# Shaping a minibinder against Sen15

The starting design, a 63-residue minibinder, lay against the Sen15 domain-containing protein of Geotrichum candidum, annotated as a tRNA-splicing endonuclease subunit. Every structure and binding effect described here was computed rather than measured.

Target sequence: MSDSATSSHELAQIVQHNLTHHHLWTGLRLETLALPADPSTSAPREYTLCTGVPRDQLHPDDAPVPEGAPRPREWILPVKTDQKWSIREWAEIFAAIEAVDHGDNDDSSNPSGSNLSRVIMASITNDGTVVYYFVNKGITKPRKN

Starting binder: SYDYYFDISEENGITRINLWDEYGEELLETDEFPLDKEKYKSAPVYDYDEDGEPVPVFSITAI

The binder held on through two stretches of backbone hydrogen bonds. Its residues 4–8 ran along target residues 82–87, and its fifth strand paired with target residues 134–138. Binder F6, V45, F58 and I60 met a hydrophobic surface that included target W85, I87, W90, F94 and V135, while binder D3 and D7 formed salt bridges with target R88 and K84. Each mutant was made from the best binder so far, called the parent, and compared with it.

## 1. V57→P

With V57→P, predicted binding went down sharply, and no reliable pose emerged. The valine had rested against target I87 and made a backbone hydrogen bond with target G138. Proline lacks an amide hydrogen and restricts the backbone, so it probably disturbed the strand pairing.

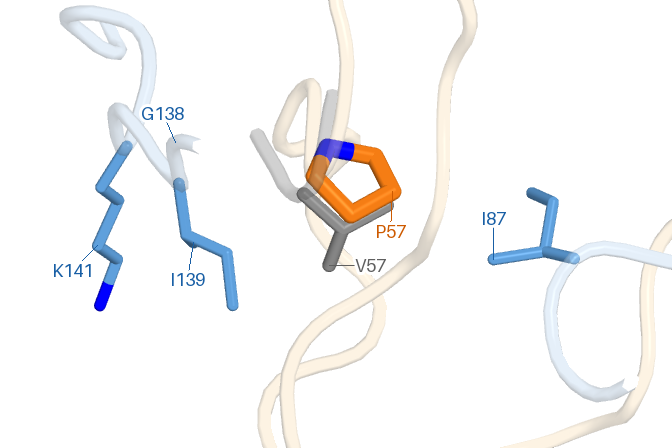
V57→P near target I87 and G138, with the old side chain gray, the new one orange and target residues blue. Dashes in these pictures mark polar contacts in a single prediction; the text goes by what most predictions agree on, which may be fewer bonds.

## 2. Y4→W + T61→S

The Y4→W + T61→S mutations compromised predicted affinity. Binder W4 added packing against target I87, but S61 kept only its backbone bond to target F134, losing the packing there and a hydrogen bond to target N136. Threonine's branched side chain may suit this strand better, although neither mutation was tested alone.

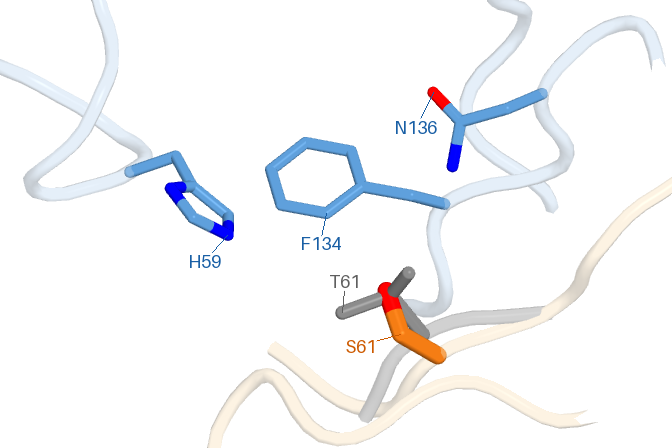
T61→S beside target H59, F134 and N136.

## 3. F6→Q

When F6→Q was assessed, the mutant was predicted to underperform the parent by far. The phenyl ring had lain against target W85 and W90, and without it the binder could not be placed with confidence. A polar amide was probably a poor partner for these tryptophans.

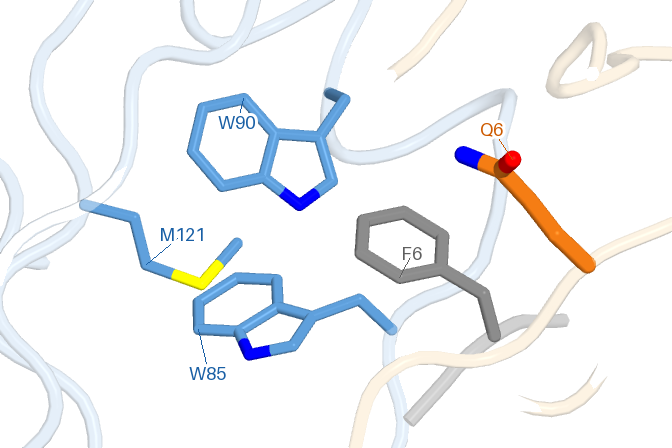
F6→Q near target W85, W90 and M121, with the mutant laid onto the parent's pose.

## 4. V45→N

Within the binder, V45→N greatly decreased computed affinity and left the pose uncertain. The valine, on the fourth strand, had packed against target I87. Asparagine is polar and less suited to strands, so it may have spoiled that contact, the binder's fold, or both.

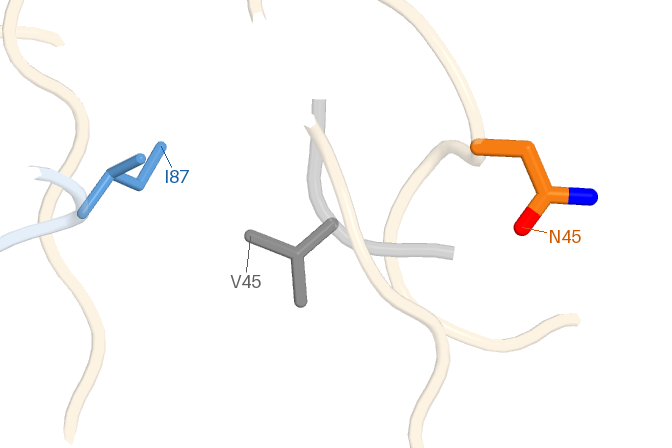
V45→N near target I87, with the mutant laid onto the parent's pose.

## 5. F6→L + Y48→Q

With F6→L + Y48→Q installed, the mutant was predicted to be an inferior binder. Leucine still reached target W90 but no longer packed on target W85, suggesting that it filled the site less fully. Binder position 48 had no lasting target contact either way, though an effect on the fold remained possible.

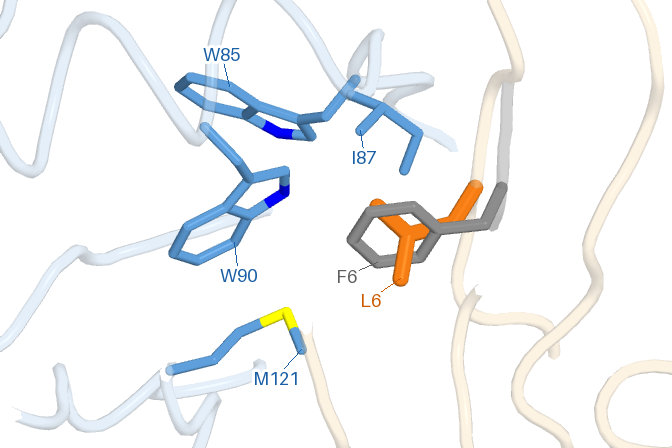
F6→L among target W85, I87, W90 and M121.

## 6. D47→E + V57→P

For D47→E + V57→P, modelled binding fell steeply, with no dependable pose. Binder D47 had only grazed target I87. The proline had produced a similar loss alone, so little could be learned about the glutamate.

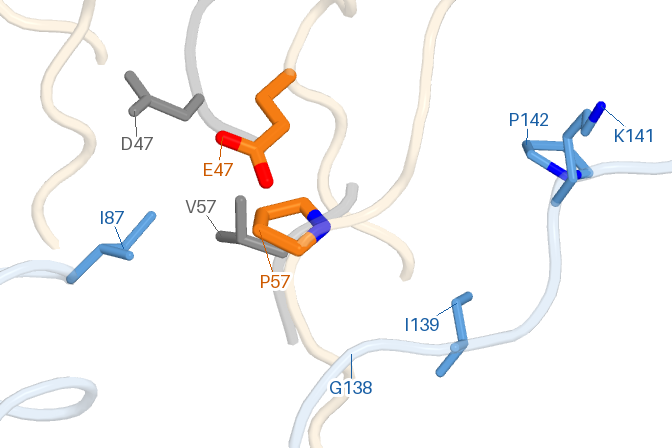
D47→E + V57→P near target I87, G138 and I139.

## 7. Y46→F + D47→N + F58→Y

The Y46→F + D47→N + F58→Y mutations left predicted affinity about unchanged. Binder Y58 kept the ring's packing against target I87, W90, F94 and V135, and added hydrogen bonds to the backbone of target I87 and A91. Binder N47 settled against target I87, while F46 remained peripheral. The added contacts brought no net gain, and the mutations were not kept.

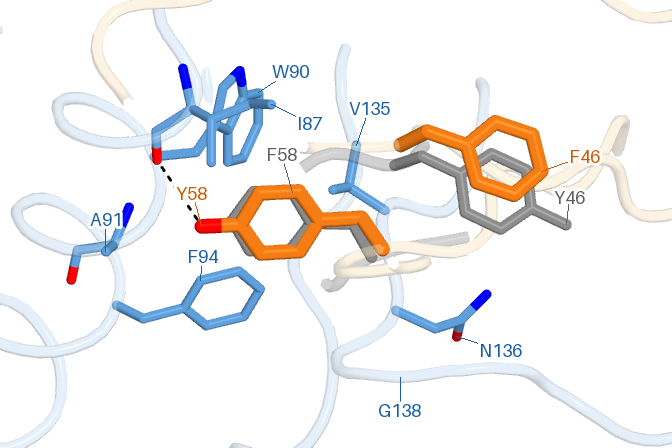
Y46→F and F58→Y with target I87, W90, A91 and F94.

## 8. I63→M

On assessment, I63→M was predicted to perform like the parent and was set aside. Methionine preserved the packing against target Y132, Y133 and F134 and also reached target I120. The binder's last position apparently accepted either hydrophobic shape.

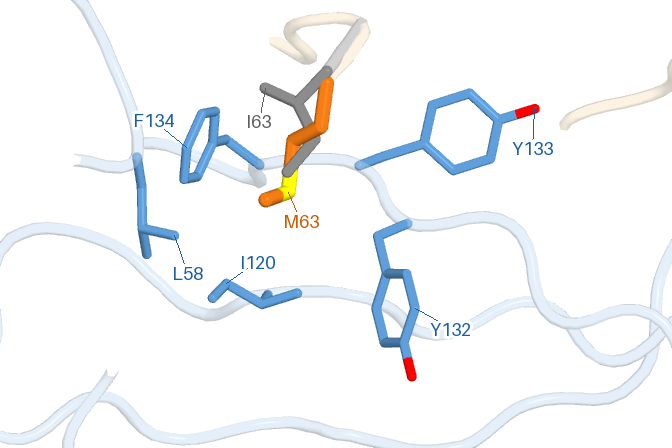
I63→M beside target I120, Y132, Y133 and F134.

## 9. Y5→Q + Y40→V + F58→I

The Y5→Q + Y40→V + F58→I changes decreased computed affinity. Binder Q5 lost contact with target W85, whereas V40 still met target H59 and P60. Binder I58 retained only target V135 of the ring's four partners. Thinner hydrophobic packing was a plausible cause, but no single mutation could be blamed.

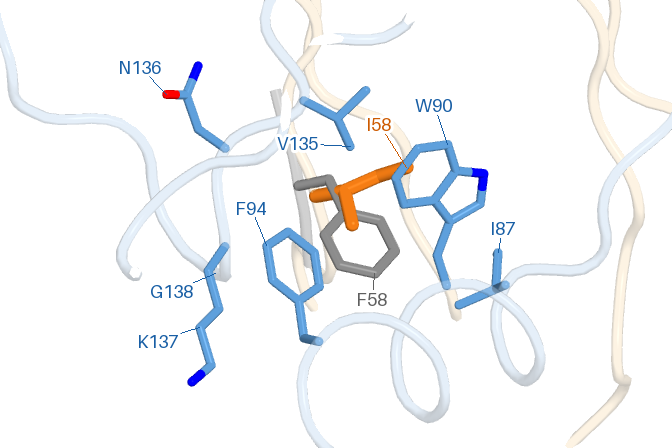
F58→I facing target I87, W90, F94 and V135.

## 10. T61→Y

Carrying T61→Y, the mutant was expected to be a weaker binder. Tyrosine kept the backbone bond to target F134, spread across target H59, F134, N136 and T140, and hydrogen-bonded to that threonine. Binder positions 59 and 61 each lost a hydrogen bond to target N136. Despite its wider reach, the ring may have fitted the paired strands less well than threonine.

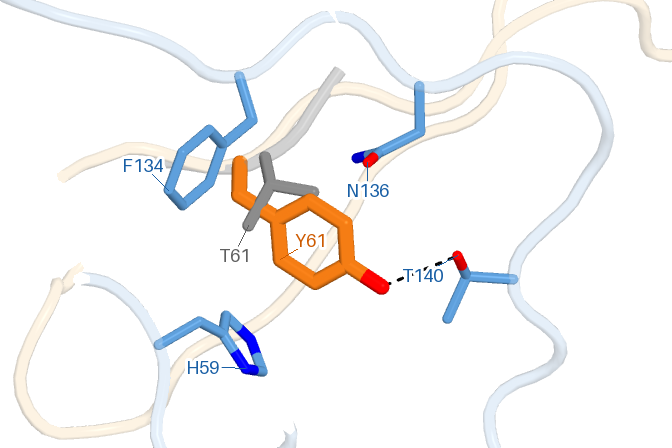
T61→Y among target H59, F134, N136 and T140.

## 11. W20→Y + F58→Y + S59→T

With W20→Y + F58→Y + S59→T, predicted binding went up, and this mutant became the parent. Binder Y20 stayed against target K84, and Y58 again bonded to the backbone of target I87 and A91. Binder T59 kept its backbone pairing with target N136, although the other hydrogen bonds to that residue disappeared, suggesting they were dispensable.

Threonine's preference for strands may have helped. F58→Y had brought no gain in mutant 7's combination, and the credit here could not be divided.

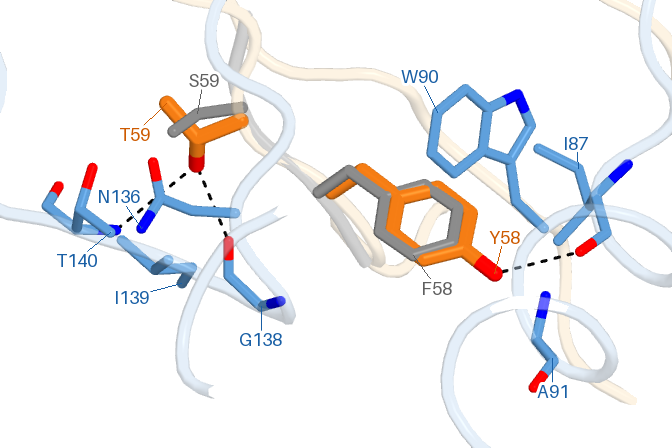
F58→Y and S59→T with target I87, A91, N136 and G138.

## 12. F6→N + Y58→H

The F6→N + Y58→H mutations severely compromised predicted affinity, and no convincing pose was found. Both put smaller, more polar side chains where rings had packed against target I87 and W90. Given the result with F6→Q, the asparagine might have been enough to cause the loss.

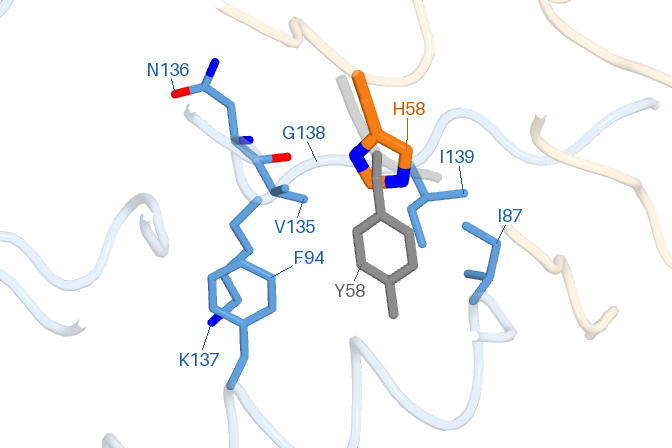
Y58→H near target I87, F94 and V135.

## 13. Y2→H + Y58→M

In the assessment of Y2→H + Y58→M, predicted binding roughly matched that of the parent, which was retained. Binder position 2 lost only a glancing contact with target R88. Methionine gave up tyrosine's hydrogen bonds but packed against target W90 and V135. A ring therefore seemed optional at binder position 58, perhaps because methionine, unlike isoleucine, still reached the tryptophan.

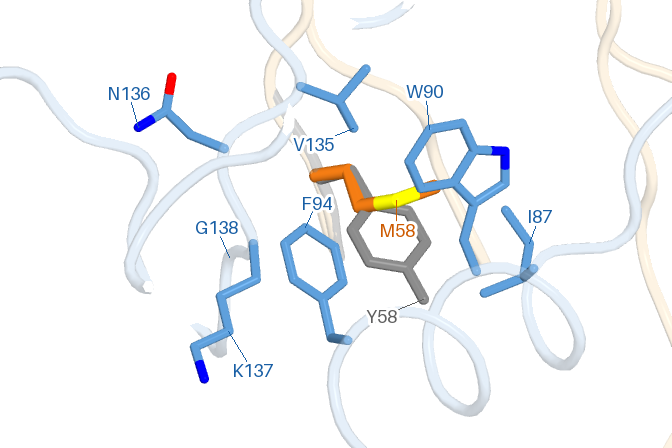
Y58→M facing target I87, W90, F94 and V135.

## 14. T15→I + D51→Y

In the binder, T15→I + D51→Y increased computed affinity, and both were carried forward. Like threonine, I15 packed against target Y133, but it offered the ring a fully nonpolar surface, which may have helped. Binder loop position 51 made no persistent contact before or after. Elsewhere, binder Y5 and G24 gained contacts with target K84, while F6 lost its packing on target W85. Neither mutation was isolated.

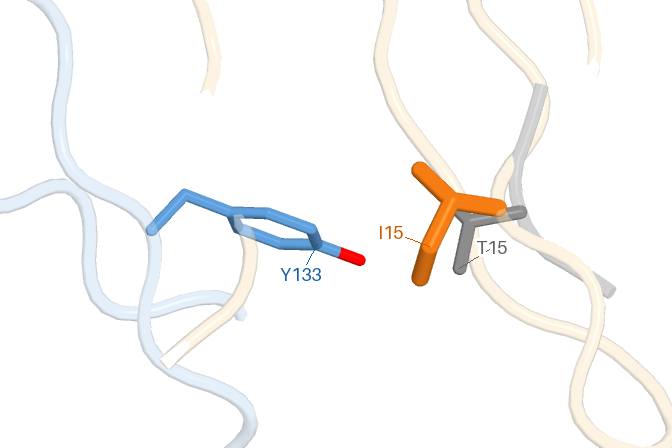
T15→I beside target Y133.

## 15. S9→T

With S9→T in place, the mutant was predicted to be an equivalent binder, and the parent stood. Both side chains only brushed target T81 and Y133, so the extra methyl group probably had little to engage.

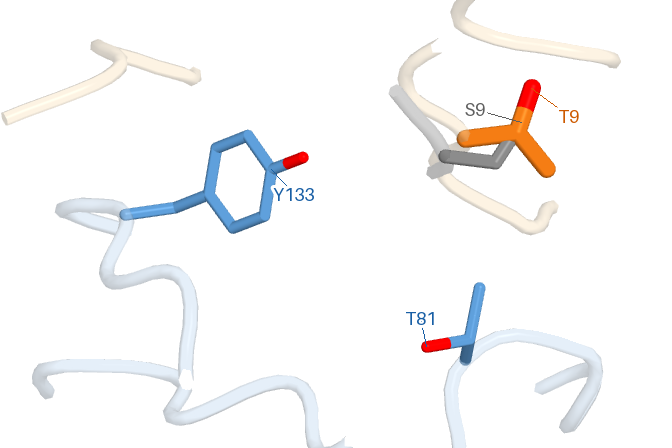
S9→T near target T81 and Y133.

## 16. Y40→L

For Y40→L, modelled binding rose, and the mutation was kept. Leucine, in a binder loop, held the contact with target H59 but dropped the one with target P60, while binder F6 regained its packing on target W85. The smaller side chain may have let the binder seat better, but the contacts did not clearly explain the gain.

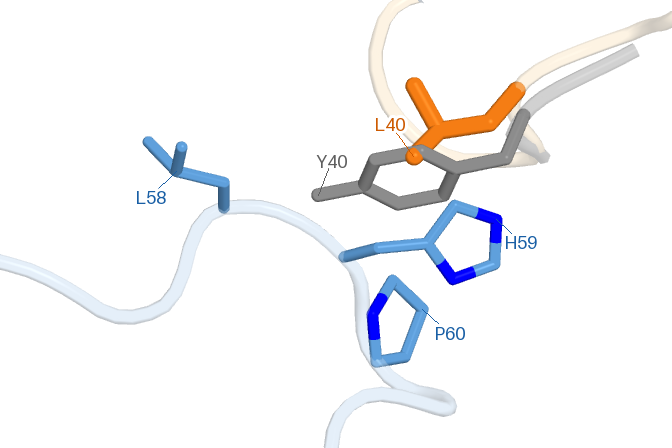
Y40→L beside target L58, H59 and P60.

## The resulting design

Mutant 16 was the best overall, with a confidently modelled interface and predicted binding far better than at the start. It carried T15→I + W20→Y + Y40→L + D51→Y + F58→Y + S59→T.

Final binder: SYDYYFDISEENGIIRINLYDEYGEELLETDEFPLDKEKLKSAPVYDYDEYGEPVPVYTITAI

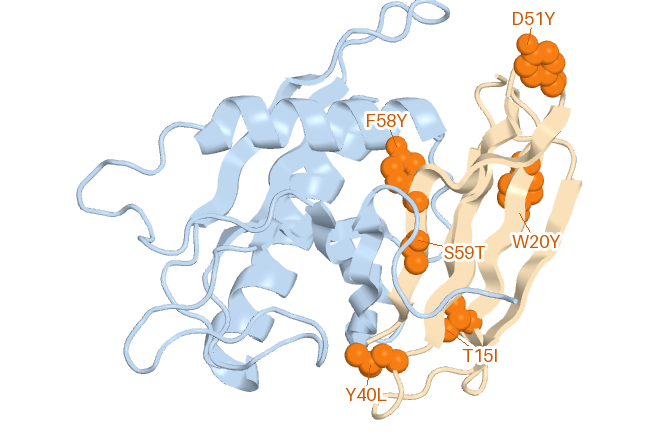
The final complex, with the target pale blue, the binder pale orange and side chains that differ from the start as orange spheres.

## What the target wants

The predictions favored two paired stretches of backbone with hydrophobic packing around target W85, I87 and W90. On the binder, this meant phenylalanine at 6, valine at 45 and 57, and a large hydrophobic side chain at 58, where tyrosine, phenylalanine and methionine all served. Threonine was preferred at 61, against target F134, and leucine over tyrosine at 40, against target H59. Isoleucine at 15, tyrosine at 20 and 51, and threonine at 59 were supported only in combination.

The clearest things to avoid were proline at binder position 57 and polar amides at 6 or 45. Extra contacts alone did not ensure better predicted binding, as tyrosine at 61 and methionine at 63 showed.